# Mutating a minibinder against an Acetobacterium TerB family protein

The surface covered by this binder was mostly helical, with acidic side chains set among hydrophobic ones. It belongs to a TerB family tellurite resistance protein from Acetobacterium.

Target sequence: MYLSQLDLEEKELFLDLAIYAALANNEFADKEKEIVDAYCIEMGLEKSSYEPKLELEAVLDRISKKCTKVELNMIIVEILALVRSDDTYDSLEEAFVEKIHHAFDISDEKLERIYGAINQLTSAYATLNGVIQE

Starting minibinder, 75 residues: SEALIEFAEIVIRQIDGGSPQAFNLLMRFLDLIAKEDDPEIREIGEKVYAARGRDMPRARELLEELLELMKRRAQ

Co-folded model of the target and the binder:
Amino acid sequence: MYLSQLDLEEKELFLDLAIYAALANNEFADKEKEIVDAYCIEMGLEKSSYEPKLELEAVLDRISKKCTKVELNMIIVEILALVRSDDTYDSLEEAFVEKIHHAFDISDEKLERIYGAINQLTSAYATLNGVIQE
Amino acid sequence: SEALIEFAEIVIRQIDGGSPQAFNLLMRFLDLIAKEDDPEIREIGEKVYAARGRDMPRARELLEELLELMKRRAQ
């Protein structure tokens, strides 16, 4: 499942959610802006202003009602990976993830599996980058 | 296209920065490359895809070669 397969409304909702995730992840570092830019390229959207168009609650409500299960799962995985793209960990990120957890009715088990996979990928990349830098 | 060149540059920077999204972005980028008309671009993209999980230093080197090819085609 790819972002390009979302319809236009779903693409704009996803972009807003990604902007909120980046804001929760320490005020939109240059790294997160580049990821948002890549999303826009993949989805065929114009370059982002990095400002959400809708309130977070409205974004979450419309995604949960409009997206298919597969679309929702893809969005969840991508957004949680974006939240984890910074090496900081704080209460703002926890609060944001909690809102997603409740809004999308994700089981604790599914959330743990997603985080486990993200952490494994991050650790693997850190190991490989260490080898490259030697 | 110029958009794909920008995407490739983003992927390289995310890989170098150790971003948890780097792998997903690489996969998304390679899916776009697979649809390109130029067979030489598609061929290098397939080589990047083959190296991605087992030889990331090689995959990164091939990704830079792909970027240079795309820049030449855009001129």

In the starting design, binder helix 1 lay along the target helix carrying Glu34, Ile35, Ala38 and Ile41. Binder helix 2 reached the target's Ala81, Leu82 and Ser85, its acidic pair Glu42 and Glu78, and its Tyr125, which helix 4 also touched.

None of these binders was made or assayed, so all structures and effects on binding are predictions. Each variant was built on the running best and compared with it.

## 1. I15V

Shortening Ile15 in binder helix 1 to valine was predicted to leave binding about the same. The isoleucine had only grazed target Asn129. The valine made a backbone hydrogen bond to target Tyr125, while binder Gln21 lost its bond to the backbone of target Ala81. The gain and loss may have cancelled, and the starting design remained the running best.

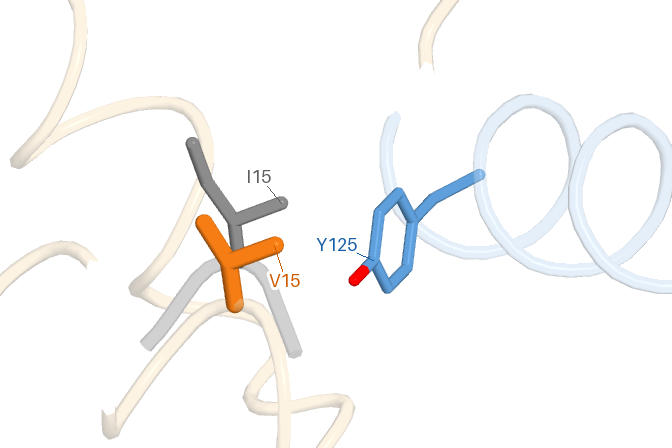
I15V is shown near target Tyr125, with the old side chain in gray, the new one in orange and the target in blue. Each close-up shows one of several predicted models, with close polar atoms joined by dashes; the discussion ignores those that don't recur across predictions.

## 2. G17E and R28N

Combining G17E in helix 1 with R28N in helix 2 was predicted to destabilize the complex. Binder Gly17 had scarcely met target Lys31, but Arg28 had rested against target Leu3 and Glu42 and formed salt bridges with Glu42 and Glu78. The variant could not be placed reliably and was dropped. A short, neutral asparagine cannot replace those bridges, although the added glutamate may also have contributed.

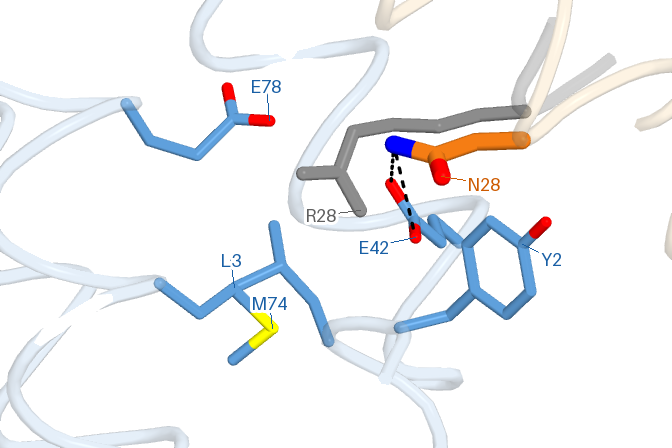
R28N is shown with target Leu3, Glu42 and Glu78.

## 3. F7I and L32F

With F7I in helix 1 and L32F in helix 2, the binder was predicted to bind far more weakly. Its Phe7 had covered target Ala38 and Ile41, while Leu32 had just brushed target Glu42. No dependable model of the new contacts emerged. Loss of the broad aromatic face, extra bulk at position 32, or both could have been responsible.

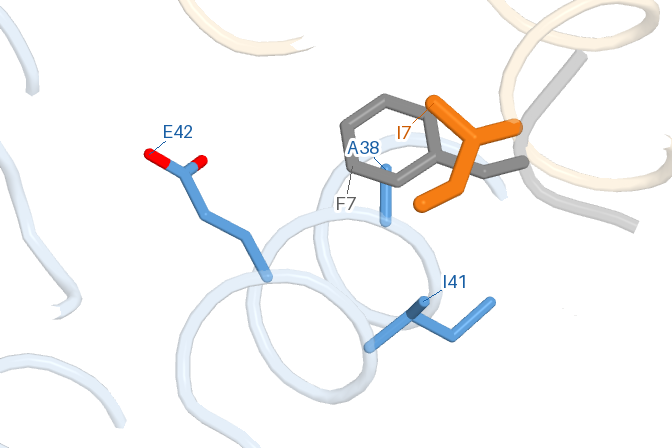
F7I appears beside target Ala38, Ile41 and Glu42.

## 4. Q21S and F23A

Trimming two helix 2 side chains through Q21S and F23A made little predicted difference, and the pair was not kept. Binder Gln21 had contacted target Ile35, Ala81, Leu82 and Ser85, with a hydrogen bond to the Ala81 backbone. Serine retained only Ile35.

At binder position 23, alanine preserved both the packing and the backbone hydrogen bond with target Tyr125, suggesting that the ring was dispensable. The contacts do not explain why the losses at position 21 were tolerated.

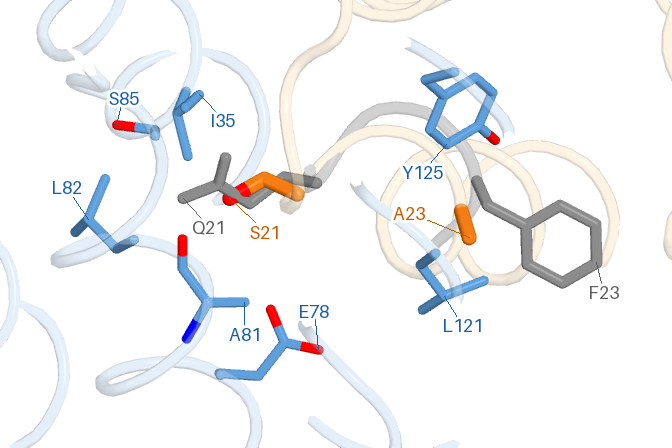
Q21S and F23A are shown among target Ile35, Ala81, Leu82, Ser85 and Tyr125.

## 5. A3I

A3I, near the start of binder helix 1, was expected to hurt badly. Alanine had made only glancing contact with target Ile41, and the isoleucine variant had no convincing bound arrangement. A bulky side chain branched next to the backbone may have fitted poorly here. A light contact does not necessarily mean that there is room to fill.

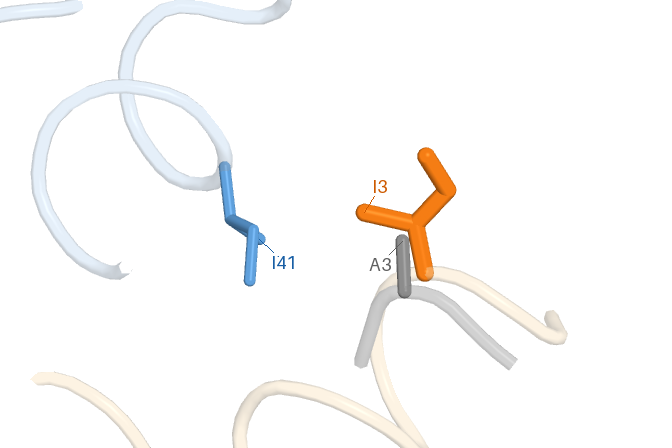
A3I is shown next to target Ile41.

## 6. I10M

Replacing Ile10 in binder helix 1 with methionine was predicted to destabilize the complex greatly. Isoleucine had sat against target Glu34 and Ala38, one helical turn apart, while the methionine's contacts were left uncertain. Both residues are hydrophobic, so the longer, more flexible shape was a plausible cause.

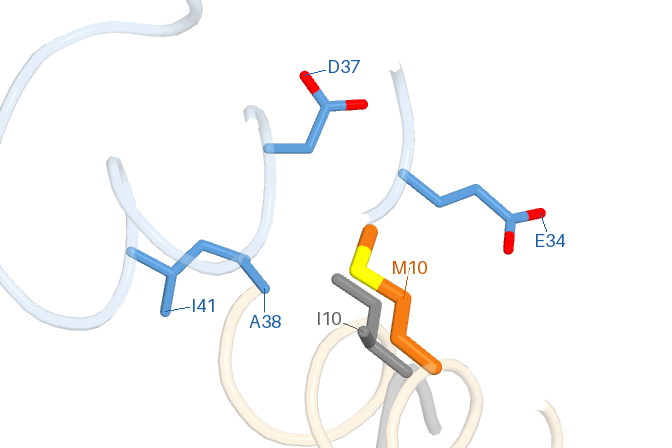
I10M faces target Glu34, Asp37, Ala38 and Ile41.

## 7. Q14E and S19F

The variant carrying Q14E in helix 1 and S19F in the following loop was predicted to bind much more weakly. Binder Gln14 had hydrogen-bonded to target Glu34 and the Lys31 backbone while leaning on Ile35. Binder Ser19 had lightly touched target Lys31 and Ile35.

The new complex could not be modelled with confidence. Glutamate lacks glutamine's hydrogen bond donor and might have repelled target Glu34, but crowding by the phenylalanine was also possible.

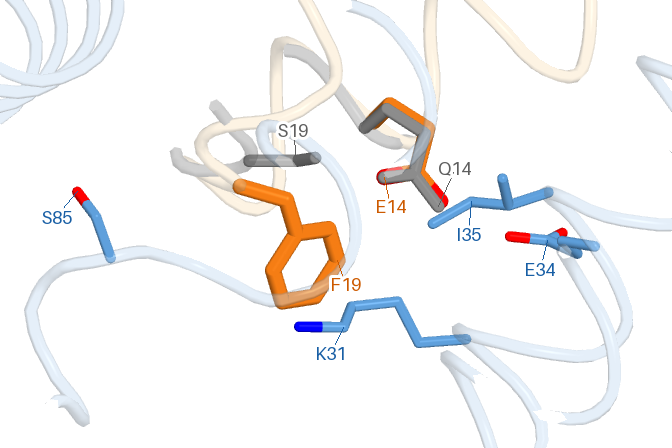
Q14E and S19F are drawn with target Lys31, Glu34, Ile35 and Ser85.

## 8. L25F

In binder helix 2, L25F was expected to hurt severely. Leu25 had been just within reach of target Ile35 and Ala38, and the variant found no reliable position on the target. The space that accepted leucine may have been too narrow for a rigid ring.

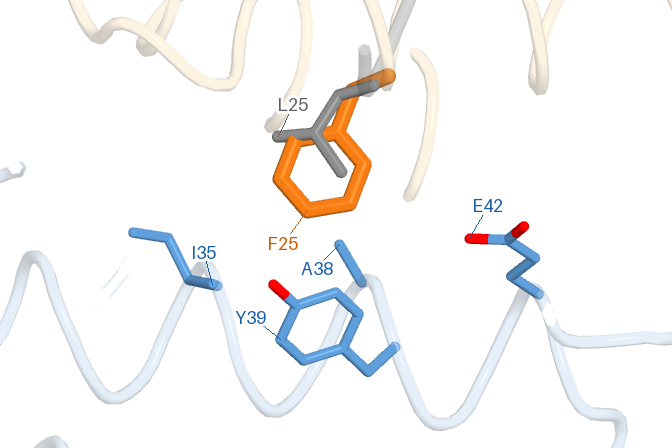
L25F lies near target Ile35, Ala38, Tyr39 and Glu42.

## 9. F7N and R28Q

Together, F7N in helix 1 and R28Q in helix 2 were predicted to weaken binding. The variant's placement was uncertain, but the old contacts suggested two costs. Asparagine would cover target Ala38 and Ile41 poorly compared with phenylalanine, and glutamine would lack arginine's charge for pairing with target Glu42 and Glu78. Their shares could not be separated.

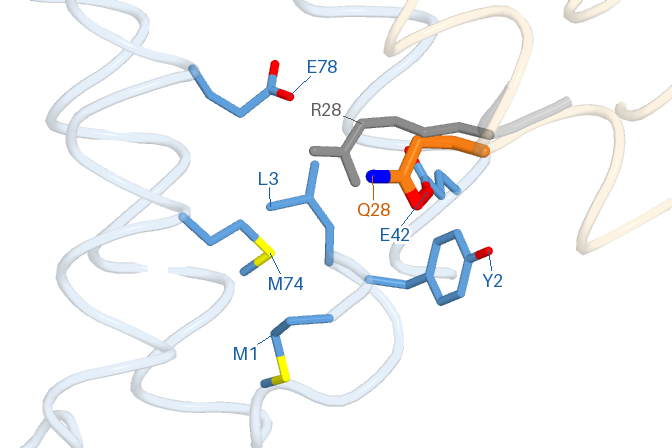
R28Q is shown with target residues including Leu3, Glu42 and Glu78.

## 10. I10L

Leucine in place of the binder's Ile10 was predicted to destabilize the complex sharply. No trustworthy structure showed what became of the helix 1 contacts with target Glu34 and Ala38. Leucine has the same atoms as isoleucine but branches farther from the backbone. Taken with I10M, this suggested that the site depended on shape as well as hydrophobicity.

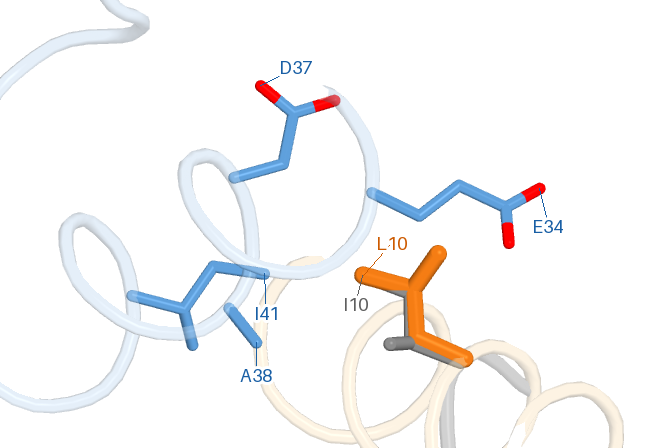
I10L is shown opposite target Glu34, Asp37, Ala38 and Ile41.

## 11. Q21M

Q21M, at the beginning of binder helix 2, was predicted to stabilize the complex, and this variant became the running best. Methionine kept glutamine's packing against target Ile35, Ala81 and Ser85, while giving up the Leu82 contact and the hydrogen bond to the Ala81 backbone.

The contacts alone therefore did not explain the gain. This patch is largely nonpolar, and burying methionine there probably cost less than stripping water from an amide. A hydrogen bond of little net value would also fit the earlier tolerance of serine.

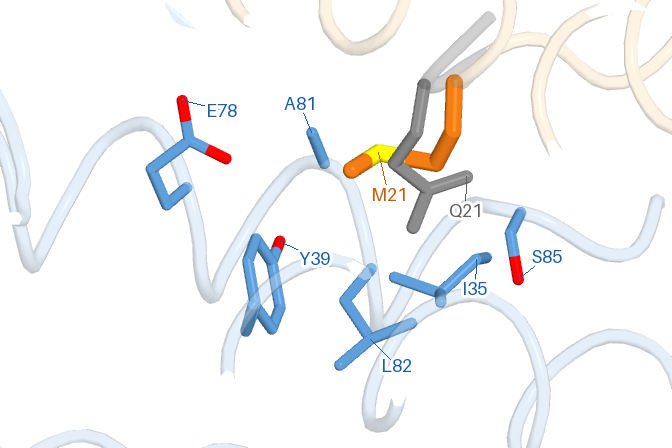
Q21M sits among target Ile35, Ala81, Leu82 and Ser85.

## 12. A22N and F23Y

Adding A22N and F23Y to helix 2 was expected to hurt greatly. Binder Ala22 and Phe23 had both rested on target Tyr125, and the variant gave no credible binding geometry. Each mutation added a polar group that may have been costly to bury beside that ring, though neither was tried alone.

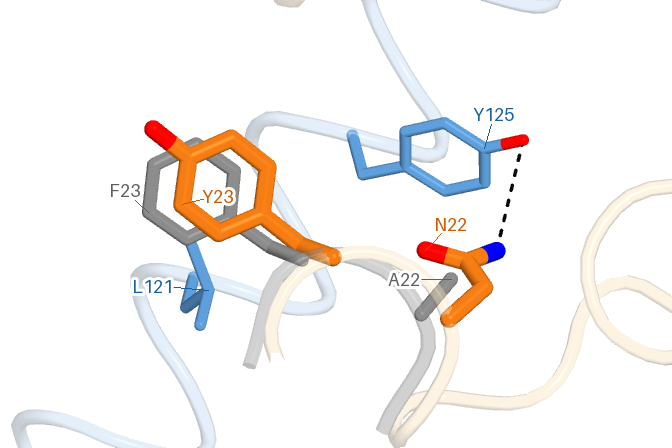
A22N and F23Y appear with target Leu121 and Tyr125.

## 13. P20Y and M56V

P20Y, in the loop before helix 2, and M56V, in helix 4, left predicted binding essentially unchanged. The binder's new tyrosine kept proline's contact with target Ser85 and extended to Ile118 and Thr122. Valine lay against target Ile132, whereas methionine had skimmed Leu128 in the running best. The wider contact brought no evident benefit, and neither mutation was retained.

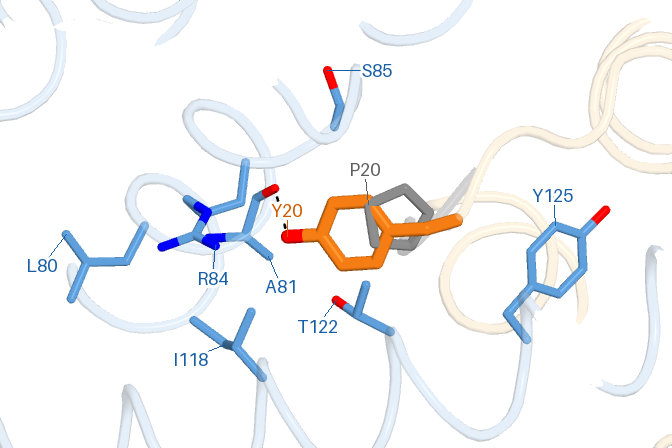
P20Y is shown with target residues including Ser85, Ile118 and Thr122.

## 14. L25H and K35R

With L25H and K35R in helix 2, the binder was predicted to bind far more weakly. Its Leu25 had grazed target Ile35 and Ala38, and its Lys35 had grazed target Ser4. The replacements could not be located with any certainty. A polar ring may have suited position 25 poorly, echoing the ring in L25F, but an effect of K35R could not be excluded.

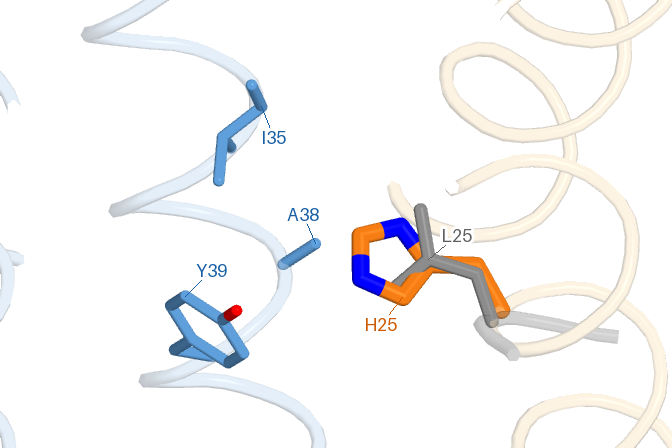
L25H is drawn beside target Ile35, Ala38 and Tyr39.

## 15. A3P and R54Y

A3P in helix 1 and R54Y in the loop before helix 4 were together expected to help, and both joined Q21M in the running best. Proline packed against target Ile41, as alanine had in the preceding design. It is more compact than isoleucine and is often tolerated in the first turn of a helix.

Binder Arg54 had lacked a stable target contact, while tyrosine just reached target Leu128 and Ile132. Elsewhere, binder Leu25, Met56 and Pro57 gained packing with target Ile35, Tyr125 and Ile132, respectively, and binder Ala22 lost its packing with Tyr125. The benefit may have come from this broader settling, which could not be assigned to either mutation.

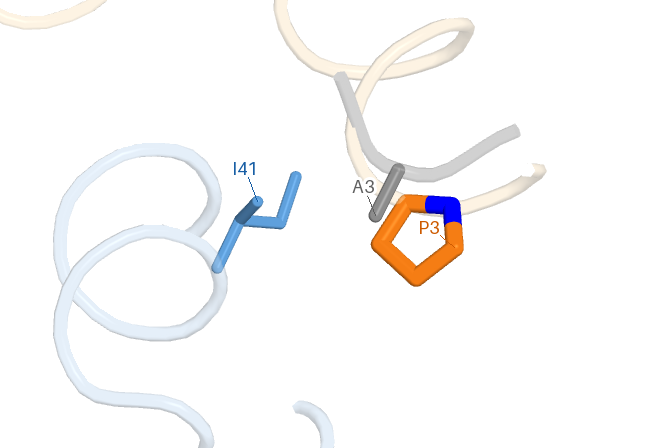
A3P is shown beside target Ile41.

## 16. G53F and D55M

The binder loop mutations G53F and D55M were predicted to destabilize the complex substantially. Glycine had brushed target Leu128 and Ile132, while phenylalanine brushed only Leu128. Methionine, like aspartate, made marginal contact with target Ile132. These small differences did not account for so large a loss. The loop may have needed glycine's flexibility or aspartate's ability to cap the next helix.

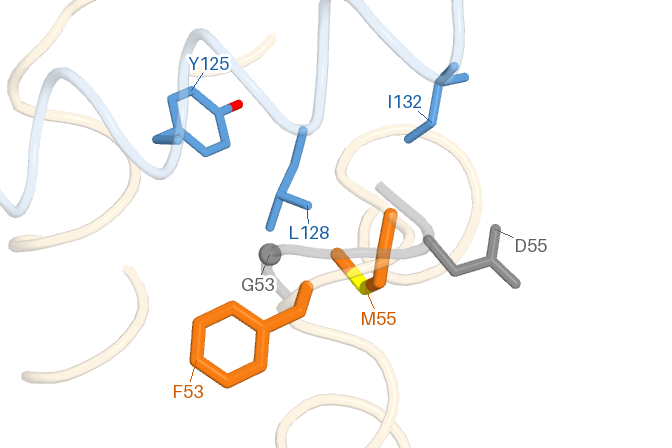
G53F and D55M are shown near target Tyr125, Leu128 and Ile132.

## 17. R28D and M56Q

Pairing R28D in helix 2 with M56Q in helix 4 was expected to hurt heavily. Aspartate still touched target Glu42, but lost arginine's salt bridges and its contact with target Leu3, and placed negative charge near Glu42 and Glu78. Binder position 56 shifted from target Tyr125 to Leu128.

Binder Phe7, Gln14 and Phe23 gained packing elsewhere, while Ile10 lost target Asp37, Met21 lost target Ser85, and Asn24 lost its hydrogen bond to target Glu78. Charge reversal was a likely cause of the decline, although it was not isolated.

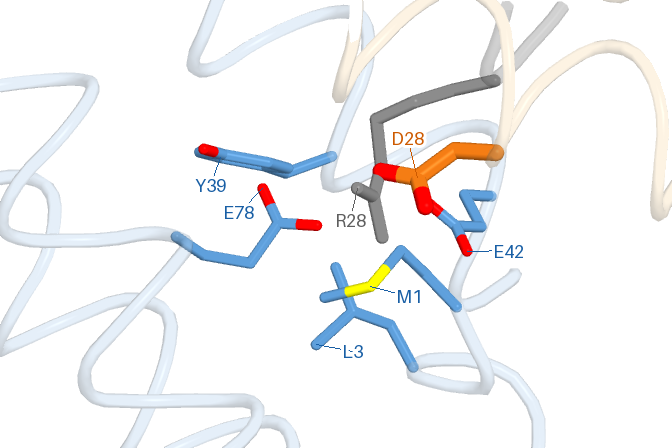
R28D is shown with target Leu3, Tyr39, Glu42 and Glu78.

## 18. F7Q and R28L

F7Q in helix 1 and R28L in helix 2 produced a binder predicted to bind much more weakly. It had no well-defined bound position. In the earlier geometry, the mutations would put a polar amide against the target's nonpolar Ala38 and Ile41, and a hydrocarbon against its charged Glu42 and Glu78. Either mismatch could have mattered.

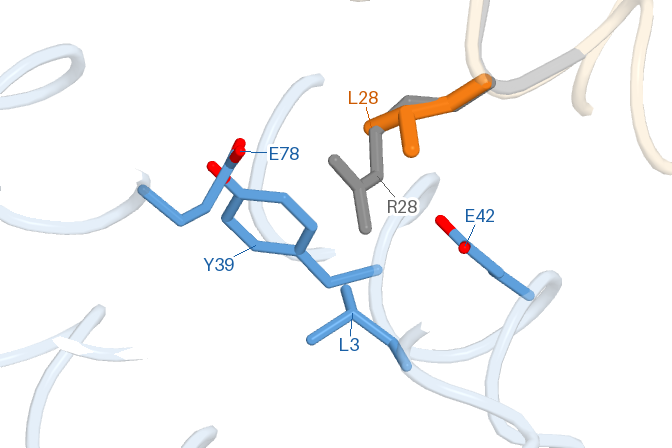
R28L, laid onto the earlier design's pose, is shown with target Leu3, Tyr39, Glu42 and Glu78.

## 19. F23L and N24D

With F23L and N24D in helix 2, the binder was predicted to bind more tightly, and both were kept. Leucine rested on target Tyr125, as phenylalanine had. Binder Asn24 had hydrogen-bonded to target Glu78, whereas aspartate brought a like charge close to it.

That exchange would normally be unfavorable, so the contacts did not explain the gain. Leucine may have fitted better, or the nearby binder Arg28 may have offset the new charge.

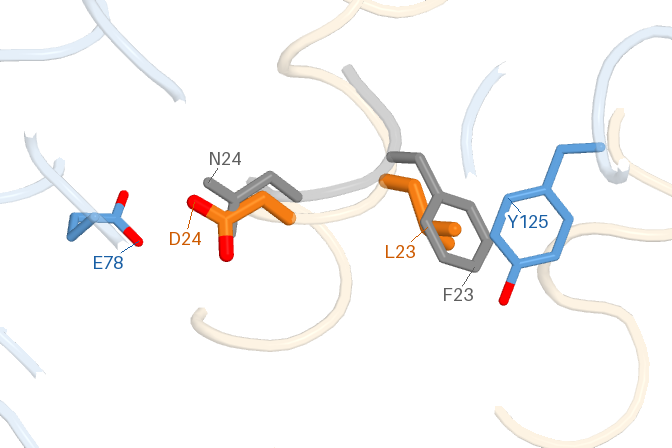
F23L and N24D are shown with target Glu78 and Tyr125.

## The resulting design and what the target wants

Variant 19 was the overall best. It carried A3P, Q21M, F23L, N24D and R54Y, and was predicted to bind far more tightly than the starting design, with a confidently modelled interface.

Final sequence: SEPLIEFAEIVIRQIDGGSPMALDLLMRFLDLIAKEDDPEIREIGEKVYAARGYDMPRARELLEELLELMKRRAQ

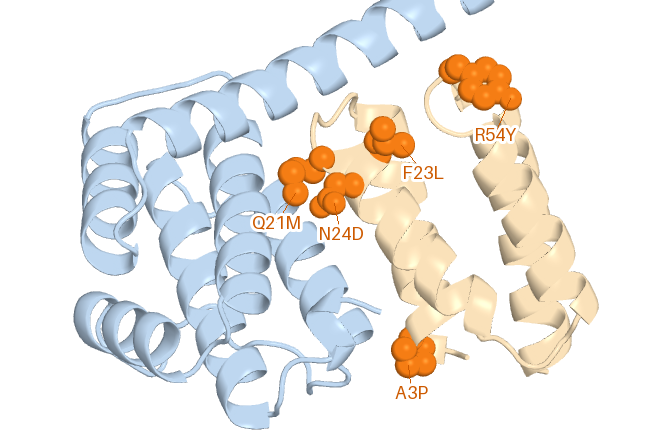
The whole final complex is shown with the target in pale blue, the binder in pale orange and the side chains that differ from the start as orange spheres.

Along binder helix 1, the predictions favor closely fitted hydrophobic residues: Phe7 over target Ala38 and Ile41, and Ile10 against target Glu34, Asp37 and Ala38. The evidence for Ile10 is more direct, since it was mutated alone. Beside them, binder Gln14 supplies hydrogen bonds to target Lys31 and Glu34, and binder Arg13, which was never varied, forms a salt bridge with Glu34.

On helix 2, they favor methionine at position 21 for the target's Ile35, Ala81 and Leu82 patch, a nonpolar residue at 23 against target Tyr125, and leucine at 25. They also favor Arg28 facing target Glu42 and Glu78. Every variant lacking it fared worse, though each carried a second mutation. Binder Tyr54 extends the final interface to target Leu128 and Ile132, but like Pro3, Leu23 and Asp24, it is supported only as part of a pair.

The predictions argue against isoleucine at binder position 3, even conservative replacements at 10, and rings at 25. More tentatively, they discourage acids at 14 or 28, added polarity at 7, 22 or 23, and replacing Gly53 and Asp55 with large hydrophobic residues. On this surface, matching shape and polarity appears to matter more than adding bulk or contacts.